User: The target is a SiaC family regulatory phosphoprotein domain-containing protein from Spirochaetota.

Target sequence: MIDIQPTATSPRVYFKEHTLSIEGESYPENSFAFYKPLLEWFASEFPQWDKFELHLRINYMNSSSVKCLLDILNILEKAHQSGKTIKVIWFYEKDNNRSFELAEEFQEDLELPFEISAE

Starting minibinder: QRRSPSEEAARRFRADVDAELRLELFFQKLADVSPSTLEKFLKILKKNFKRFLDVAYRDFSIAERLEAIRAFRAFLFRAYRAVRAYREERRQ

Predicted complex (target, then binder):
């Protein structure tokens, strides 16, 4: 079961039921090492799930974290196109325009349901 | 102790860009993405950098802004060049 505690530079990542949540800013010194166990889960375990949600609460990402999230979203997009029930919800704080605008960039050109929600 | 929270965030972004510019493995991983994914990645980075400067604009000195812009341009140039060179080597 995925449950990664946050640090000063890396988000909390946890999986519950059919929902993966990534919460906090992401600028670890080696993002590829940080996201590797998550990407391995997407390769080995995710194919078993017919319903999956990704919840994001992120205010900032460094370059390598952006690349890793794009890899995850591409996996989800392909799963959606193959018939799986996929949903992404990006939560942003009401007065945080940077998080909202970042979410819009990731949402662009995706066909999967991608909701950007104020909280 | 002269740093505001906005100055600390700007310093973190600059340090992250500098660290990534030194990561040879990062450029190799960029060369493995599809052309469309690379374009989306670069678009996000350009907008993320611009929005980051806009948030930190009040606290950045002119010298700090110029340094950050220069570092980011160097990163984009190296990323673009590395990906093109890698793809040319892999064709045929």
């Amino acid at each position: 079961m995925i449950d990664i505690q946050p640090t000063a530079t890396s988000p909390r990542v946890y999986f519950k039921e059919h929902t993966l949540s990534i919460e906090g800013e992401s600028y670890p010194e080696n993002s590829f090492a940080f996201y590797k166990p998550l990407l391995e889960w997407f390769a080995s375990e995710f194919p078993q799930w017919d319903k999956f949600e990704l919840h994001l609460r992120i205010n900032y990402m460094n370059s390598s974290s952006v690349k890793c999230l794009l890899d995850i979203l591409n996996i989800l997009e392909k799963a959606h196109q193959s018939g799986k029930t996929i949903k992404v919800i990006w939560f942003y704080e009401k007065d945080n325009n940077r998080s909202f605008e970042l979410a819009e960039e990731f949402q662009e050109d995706l066909e999967l349901p991608f909701e950007i929600s104020a909280e | 102790q002269r740093r505001s929270p906005s100055e600390e965030a700007a310093r973190r972004f600059r340090a992250d860009v500098d660290a990534e510019l030194r990561l040879e493995l990062f450029f190799q991983k960029l060369a493995d993405v599809s052309p469309s994914t690379l374009e989306k990645f670069l678009k996000i980075l350009k907008k993320n950098f611009k929005r980051f400067l806009d948030v930190a604009y009040r606290d950045f000195s002119i010298a700090e802004r110029l340094e950050a812009i220069r570092a980011f341009r160097a990163f984009l140039f190296r990323a673009y060049r590395a990906v093109r060179a890698y793809r040319e080597e892999r064709r045929q």

All structures and binding outcomes here come from computation, and none has been measured.

The first step makes K43R and F52N in the binder's second helix. K43 forms a salt bridge with target E108, and F52 rests on target Y60. What happens?

Model: The predicted gain is large, and both substitutions enter the running best. R43 pairs with target D109 as well as E108, while N52 still meets Y60. Arginine's broad charged tip may suit these neighboring acids, though neither substitution is tested alone.

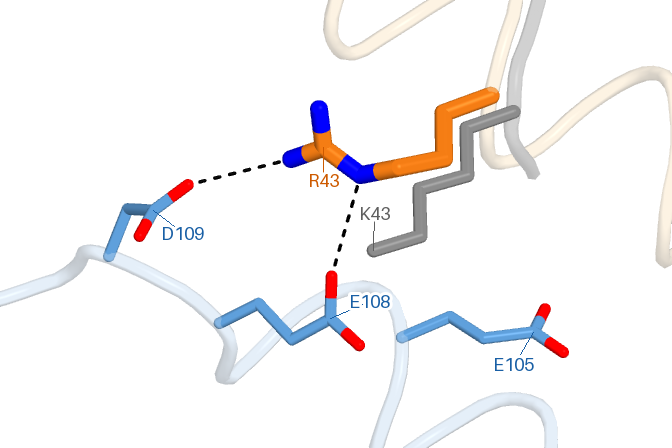
K43R near target E105, E108 and D109, with the old side chain gray, the new one orange and target residues blue. The close-ups each come from a single predicted structure, whose polar contacts are dashed; the discussion ignores those that don't recur across predictions.

User: What about P5E with V33W? P5 has no lasting target contact, and loop residue V33 grazes target K67.

Model: This scores below the running best. E5 stays uninvolved, while W33 lies against target K67 and L70 and hydrogen-bonds to D71. Binder R43 trades target D109 for E105, but the contacts do not clearly explain the loss.

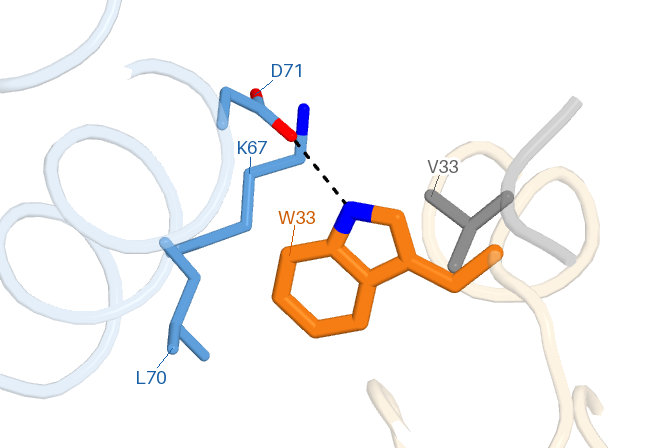
V33W beside target K67, L70 and D71.

User: Next come R12W, I44A and N48F. In the first helix, R12 pairs with target E25 and lies on Y27 and Y60. I44 contacts target V66, E105 and F106, and N48 hydrogen-bonds to the target's M61 backbone.

Model: The predicted loss is large, with no reliable binding arrangement. Removing a charge pair, hydrophobic bulk and a hydrogen bond together may be too much, and their effects cannot be separated.

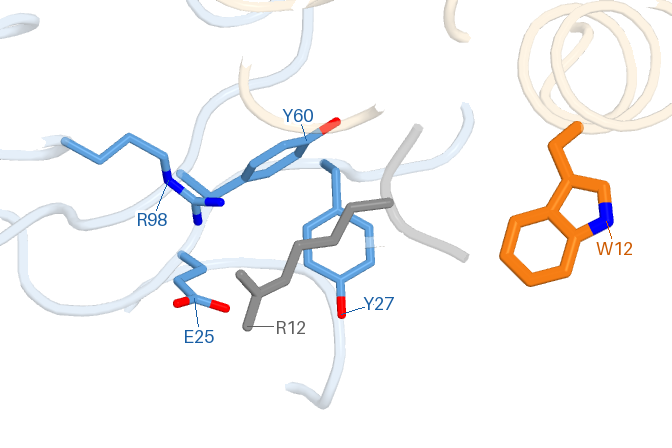
R12W overlaid on the earlier pose, near target E25, Y27, Y60 and R98.

User: And R11H with K40S? R11 hydrogen-bonds to target Y27. K40, in the second helix, lies along target L70 and F106 and hydrogen-bonds to the backbone of F106 and E108.

Model: The modelled interaction gets weaker. H11 only brushes target Y27, and S40 replaces lysine's contacts with a hydrogen bond to target D109. Serine is probably too short to cover the hydrophobic patch and reach the backbone oxygens.

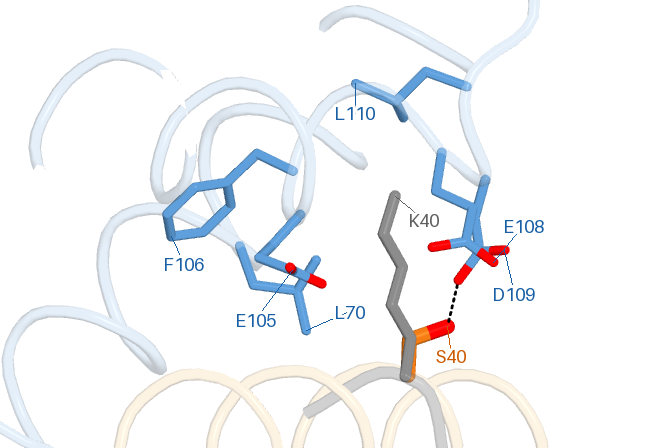
K40S near target L70, F106, E108 and D109.

User: How do R22K and K29N fare? R22 makes no steady contact, and loop residue K29 touches target F32.

Model: The prediction is essentially unchanged, so the running best stays. K22 remains free, while N29 keeps target F32 and adds a hydrogen bond to K67. Both positions seem to tolerate these polar replacements.

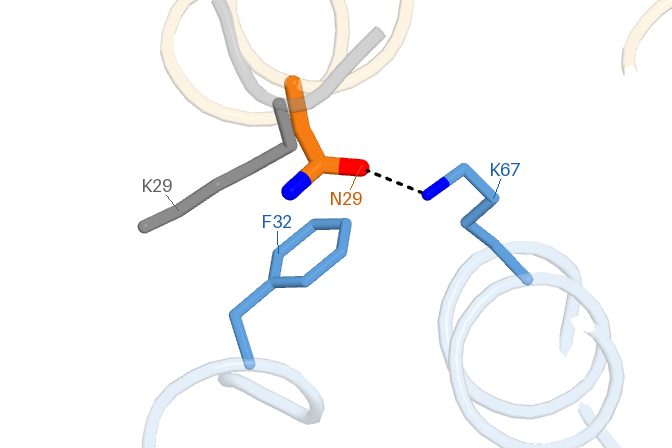
K29N beside target F32 and K67.

User: What of R11M, K40Y and N52V? R11 bonds to target Y27, K40 to the target backbone beside F106, and N52 sits against target Y60.

Model: This is a much poorer predicted binder, and no dependable complex emerges. Methionine and valine lose the polar groups of their predecessors, and tyrosine lacks lysine's flexible, charged tip. Any of these could contribute.

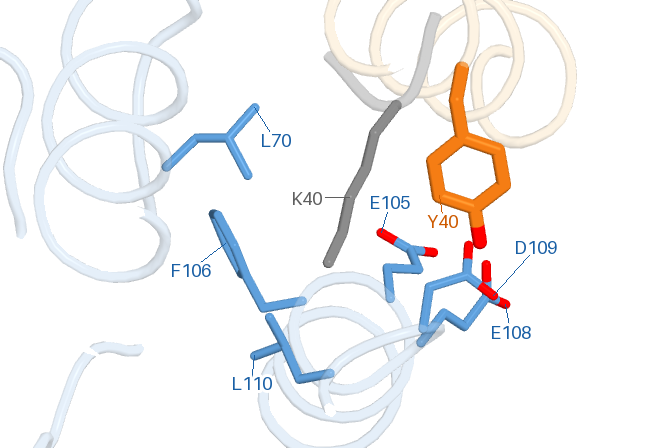
K40Y overlaid on the earlier pose, near target L70, F106 and E108.

User: The next step combines E8A, L45M and N52L. E8 skims target Y27, while in the second helix L45 contacts target S63 and N52 contacts Y60.

Model: It scores far below the running best. A8 loses contact, M45 reaches target V66 as well as S63, and L52 hardly meets Y60. Binder D16 and R51 lose bonds to target S63 and E105, respectively. Position 52 may prefer a polar side chain, though these shifts explain little of so large a drop.

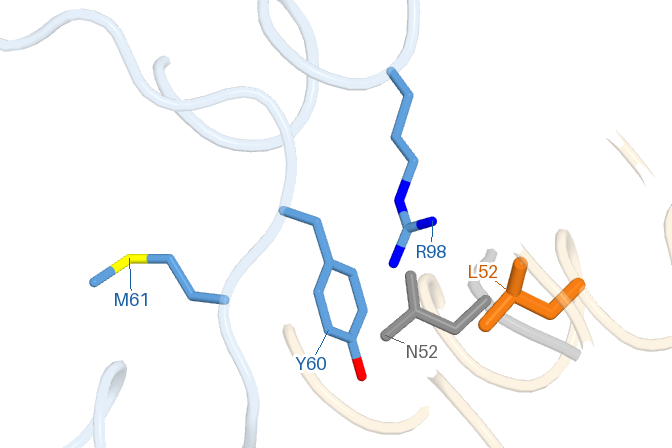
N52L near target Y60, M61 and R98.

User: What follows from K29V, V33S and N48I? K29 touches target F32, V33 grazes K67, and N48 bonds to the M61 backbone.

Model: A predicted loss. V29 contacts target F32 and K67, S33 hydrogen-bonds to K67, and I48 rests on L102. Isoleucine's side chain cannot supply the hydrogen bond to target M61, which may outweigh the new contacts.

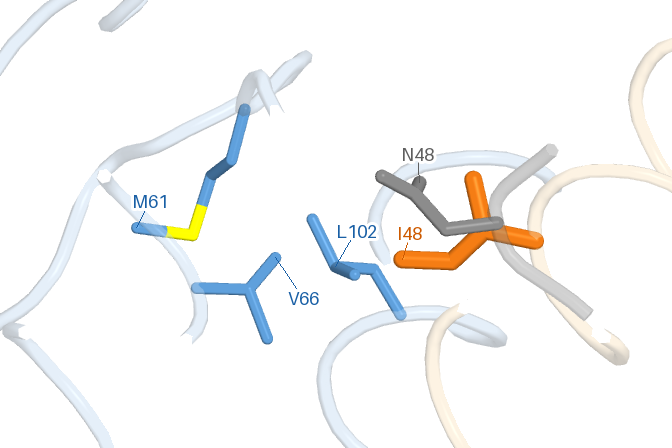
N48I near target M61, V66 and L102.

User: Consider F26W, K40E and F41S. F26, in the first helix, covers target F32, S63, S64 and K67. K40 bonds to the backbone of target F106 and E108, and F41 sits on target V66 and K67.

Model: The design scores far lower and has no trustworthy pose. Glutamate would put negative charge beside backbone oxygens and acids, serine would remove an aromatic contact, and tryptophan might crowd its site.

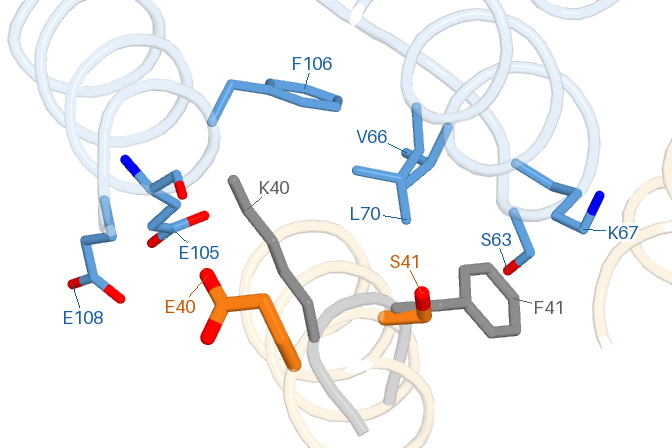
K40E and F41S overlaid on the earlier pose, near target V66, K67, L70, F106 and E108.

User: And R12Q with A19F? R12 pairs with target E25 and lies on Y27 and Y60; A19, along the same helix, has no stable contact.

Model: The result is a poorer predicted binder. Q12 retains both target tyrosines but loses the salt bridge, and F19 finds no partner. This suggests that positive charge matters at position 12.

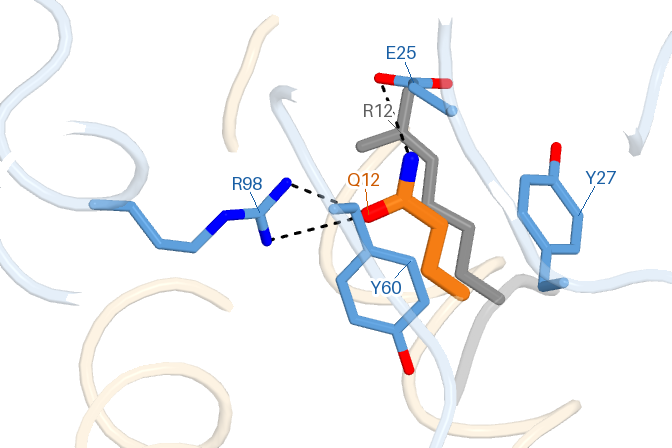
R12Q near target E25, Y27 and Y60.

User: Now R11V, T37D and K40S? R11 bonds to target Y27, and K40 spans target L70, F106 and E108. T37, in the second helix, touches target L70 and hydrogen-bonds to N74.

Model: The modelled interaction gets much weaker. V11 loses target Y27, D37 scarcely reaches L70 or N74, and S40 again bonds only to D109. The drop exceeds that of the earlier K40S step, so V11 or D37 probably adds a cost.

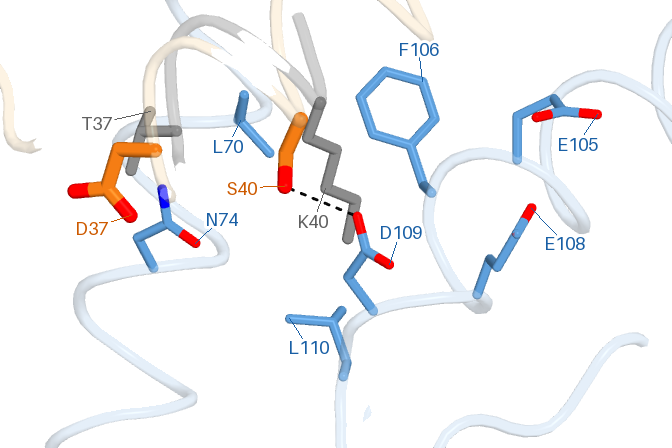
K40S and T37D near target L70, N74, F106 and D109.

User: What do T37S and L45T do? T37 meets target L70 and N74, and L45 meets S63.

Model: They score below the running best. S37 holds no steady contact, and T45 only skims target S63 and V66. Both side chains shrink, which likely loosens the fit against this target helix.

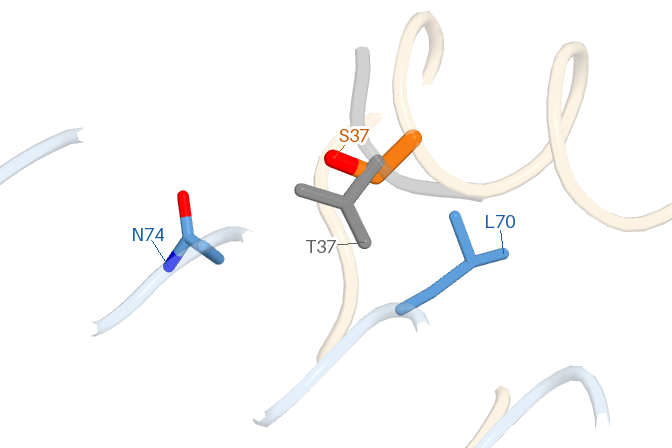
T37S near target L70 and N74.

User: How about L30M and N52D? Loop residue L30 leans on target K67, and N52 on target Y60.

Model: Together they bring a large predicted loss, with no reliable placement of the binder. Aspartate resembles asparagine in shape but cannot donate a side-chain hydrogen bond. That could matter, as could the altered loop.

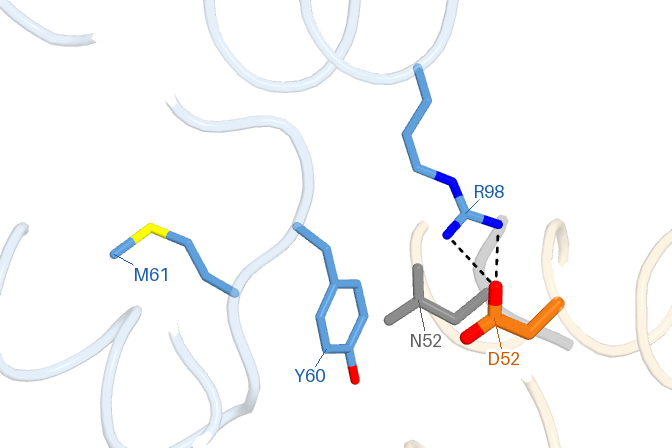
N52D near target Y60, M61 and R98.

User: What happens with A19T, F41W and N52F? A19 lacks a steady partner, F41 sits on target V66 and K67, and N52 touches target Y60.

Model: Again the score falls far below the running best, and the pose is uncertain. Tryptophan may be too bulky against the target helix. Restoring F52 also undoes part of the first step, so the cause stays open.

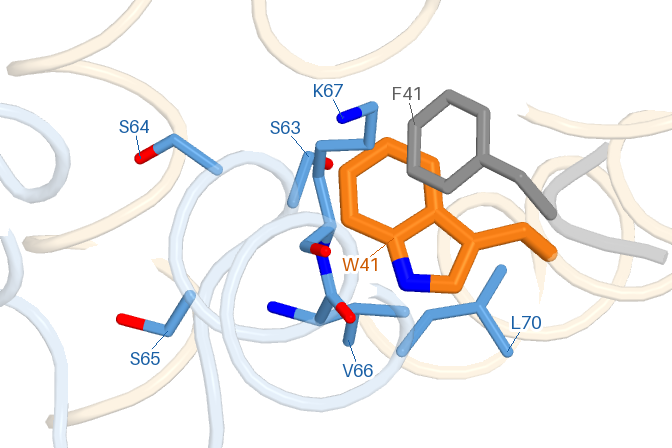
F41W overlaid on the earlier pose, near target S63, V66, K67 and L70.

User: And A15L, L45N and N52D? A15, in the first helix, makes no lasting contact; L45 touches target S63 and N52 touches Y60.

Model: The modelled interaction weakens. L15 reaches target Y27, N45 hydrogen-bonds to S63, and D52 forms a salt bridge with R98. However, binder N48 loses its bond to the target's M61 backbone, which may offset these additions. D52 evidently does not always prevent a defined pose.

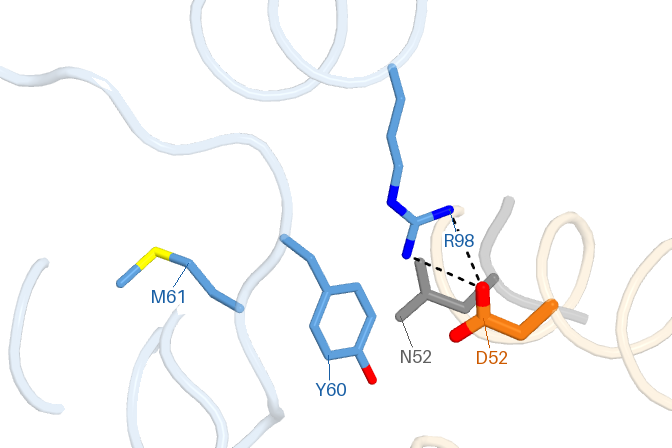
N52D with target Y60, M61 and R98.

User: What about R12K, R51L and R73A? R12 engages target E25, Y27 and Y60. R51, in the second helix, lies against target R98, E101 and L102 and forms salt bridges with E101 and E105. R73, in the third helix, has no steady contact.

Model: This is a much better predicted binder and becomes the running best. K12 keeps arginine's partners, and its backbone now hydrogen-bonds to target Y60. L51 gives up the salt bridges but stays on target R98 and L102, while A73 remains uninvolved. Binder A15 now meets target Y27 and A19 meets N62 and S63, though F26 leaves F32, S63 and S64. Leucine may suit L102 and avoid repulsion from R98, but no substitution can be credited alone.

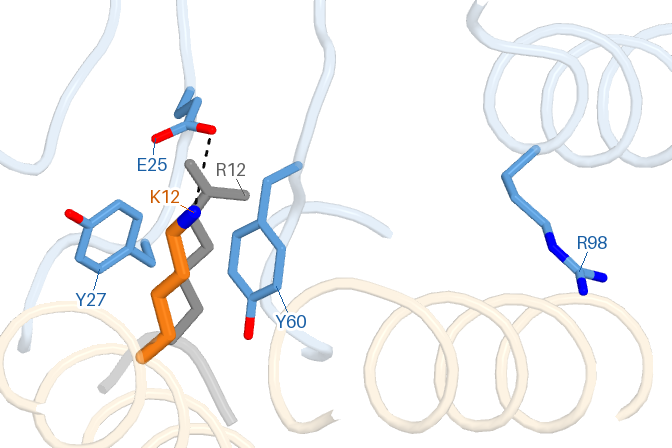
R12K near target E25, Y27 and Y60.

User: Which design is best overall, and what does this target want?

Model: The design carrying K12, R43, L51, N52 and A73 is best, scoring far above the start with a confidently predicted interface.

Final sequence: QRRSPSEEAARKFRADVDAELRLELFFQKLADVSPSTLEKFLRILKKNFKLNLDVAYRDFSIAERLEAIRAFAAFLFRAYRAVRAYREERRQ

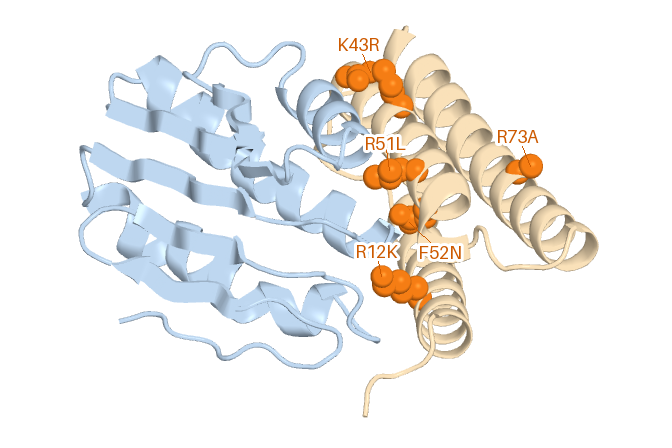
The final complex, with the target pale blue, the binder pale orange and side chains that differ from the start as orange spheres.

The predictions favor a hydrophobic center: binder F41, I44 and L45 over the target patch around V66, L70 and F106, with L23 on target F32 and L51 on target L102.

Around it, they favor long, positive side chains. Binder K12 pairs with target E25 while lying on Y27 and Y60, K40 reaches the backbone of target F106 and E108, and R43 and K47 meet the acidic stretch from target E101 to E108. Small, neutral hydrogen-bond donors appear to suit binder positions 48 and 52, where both asparagines bond to the target's M61 backbone.

The predictions discourage removing the positive charge at binder 12 or 40, shrinking the side chains at 37, 41, 44 or 45, enlarging F41, and replacing either asparagine. Each preference is inferred from combined substitutions, and extra contacts alone often bring no predicted gain.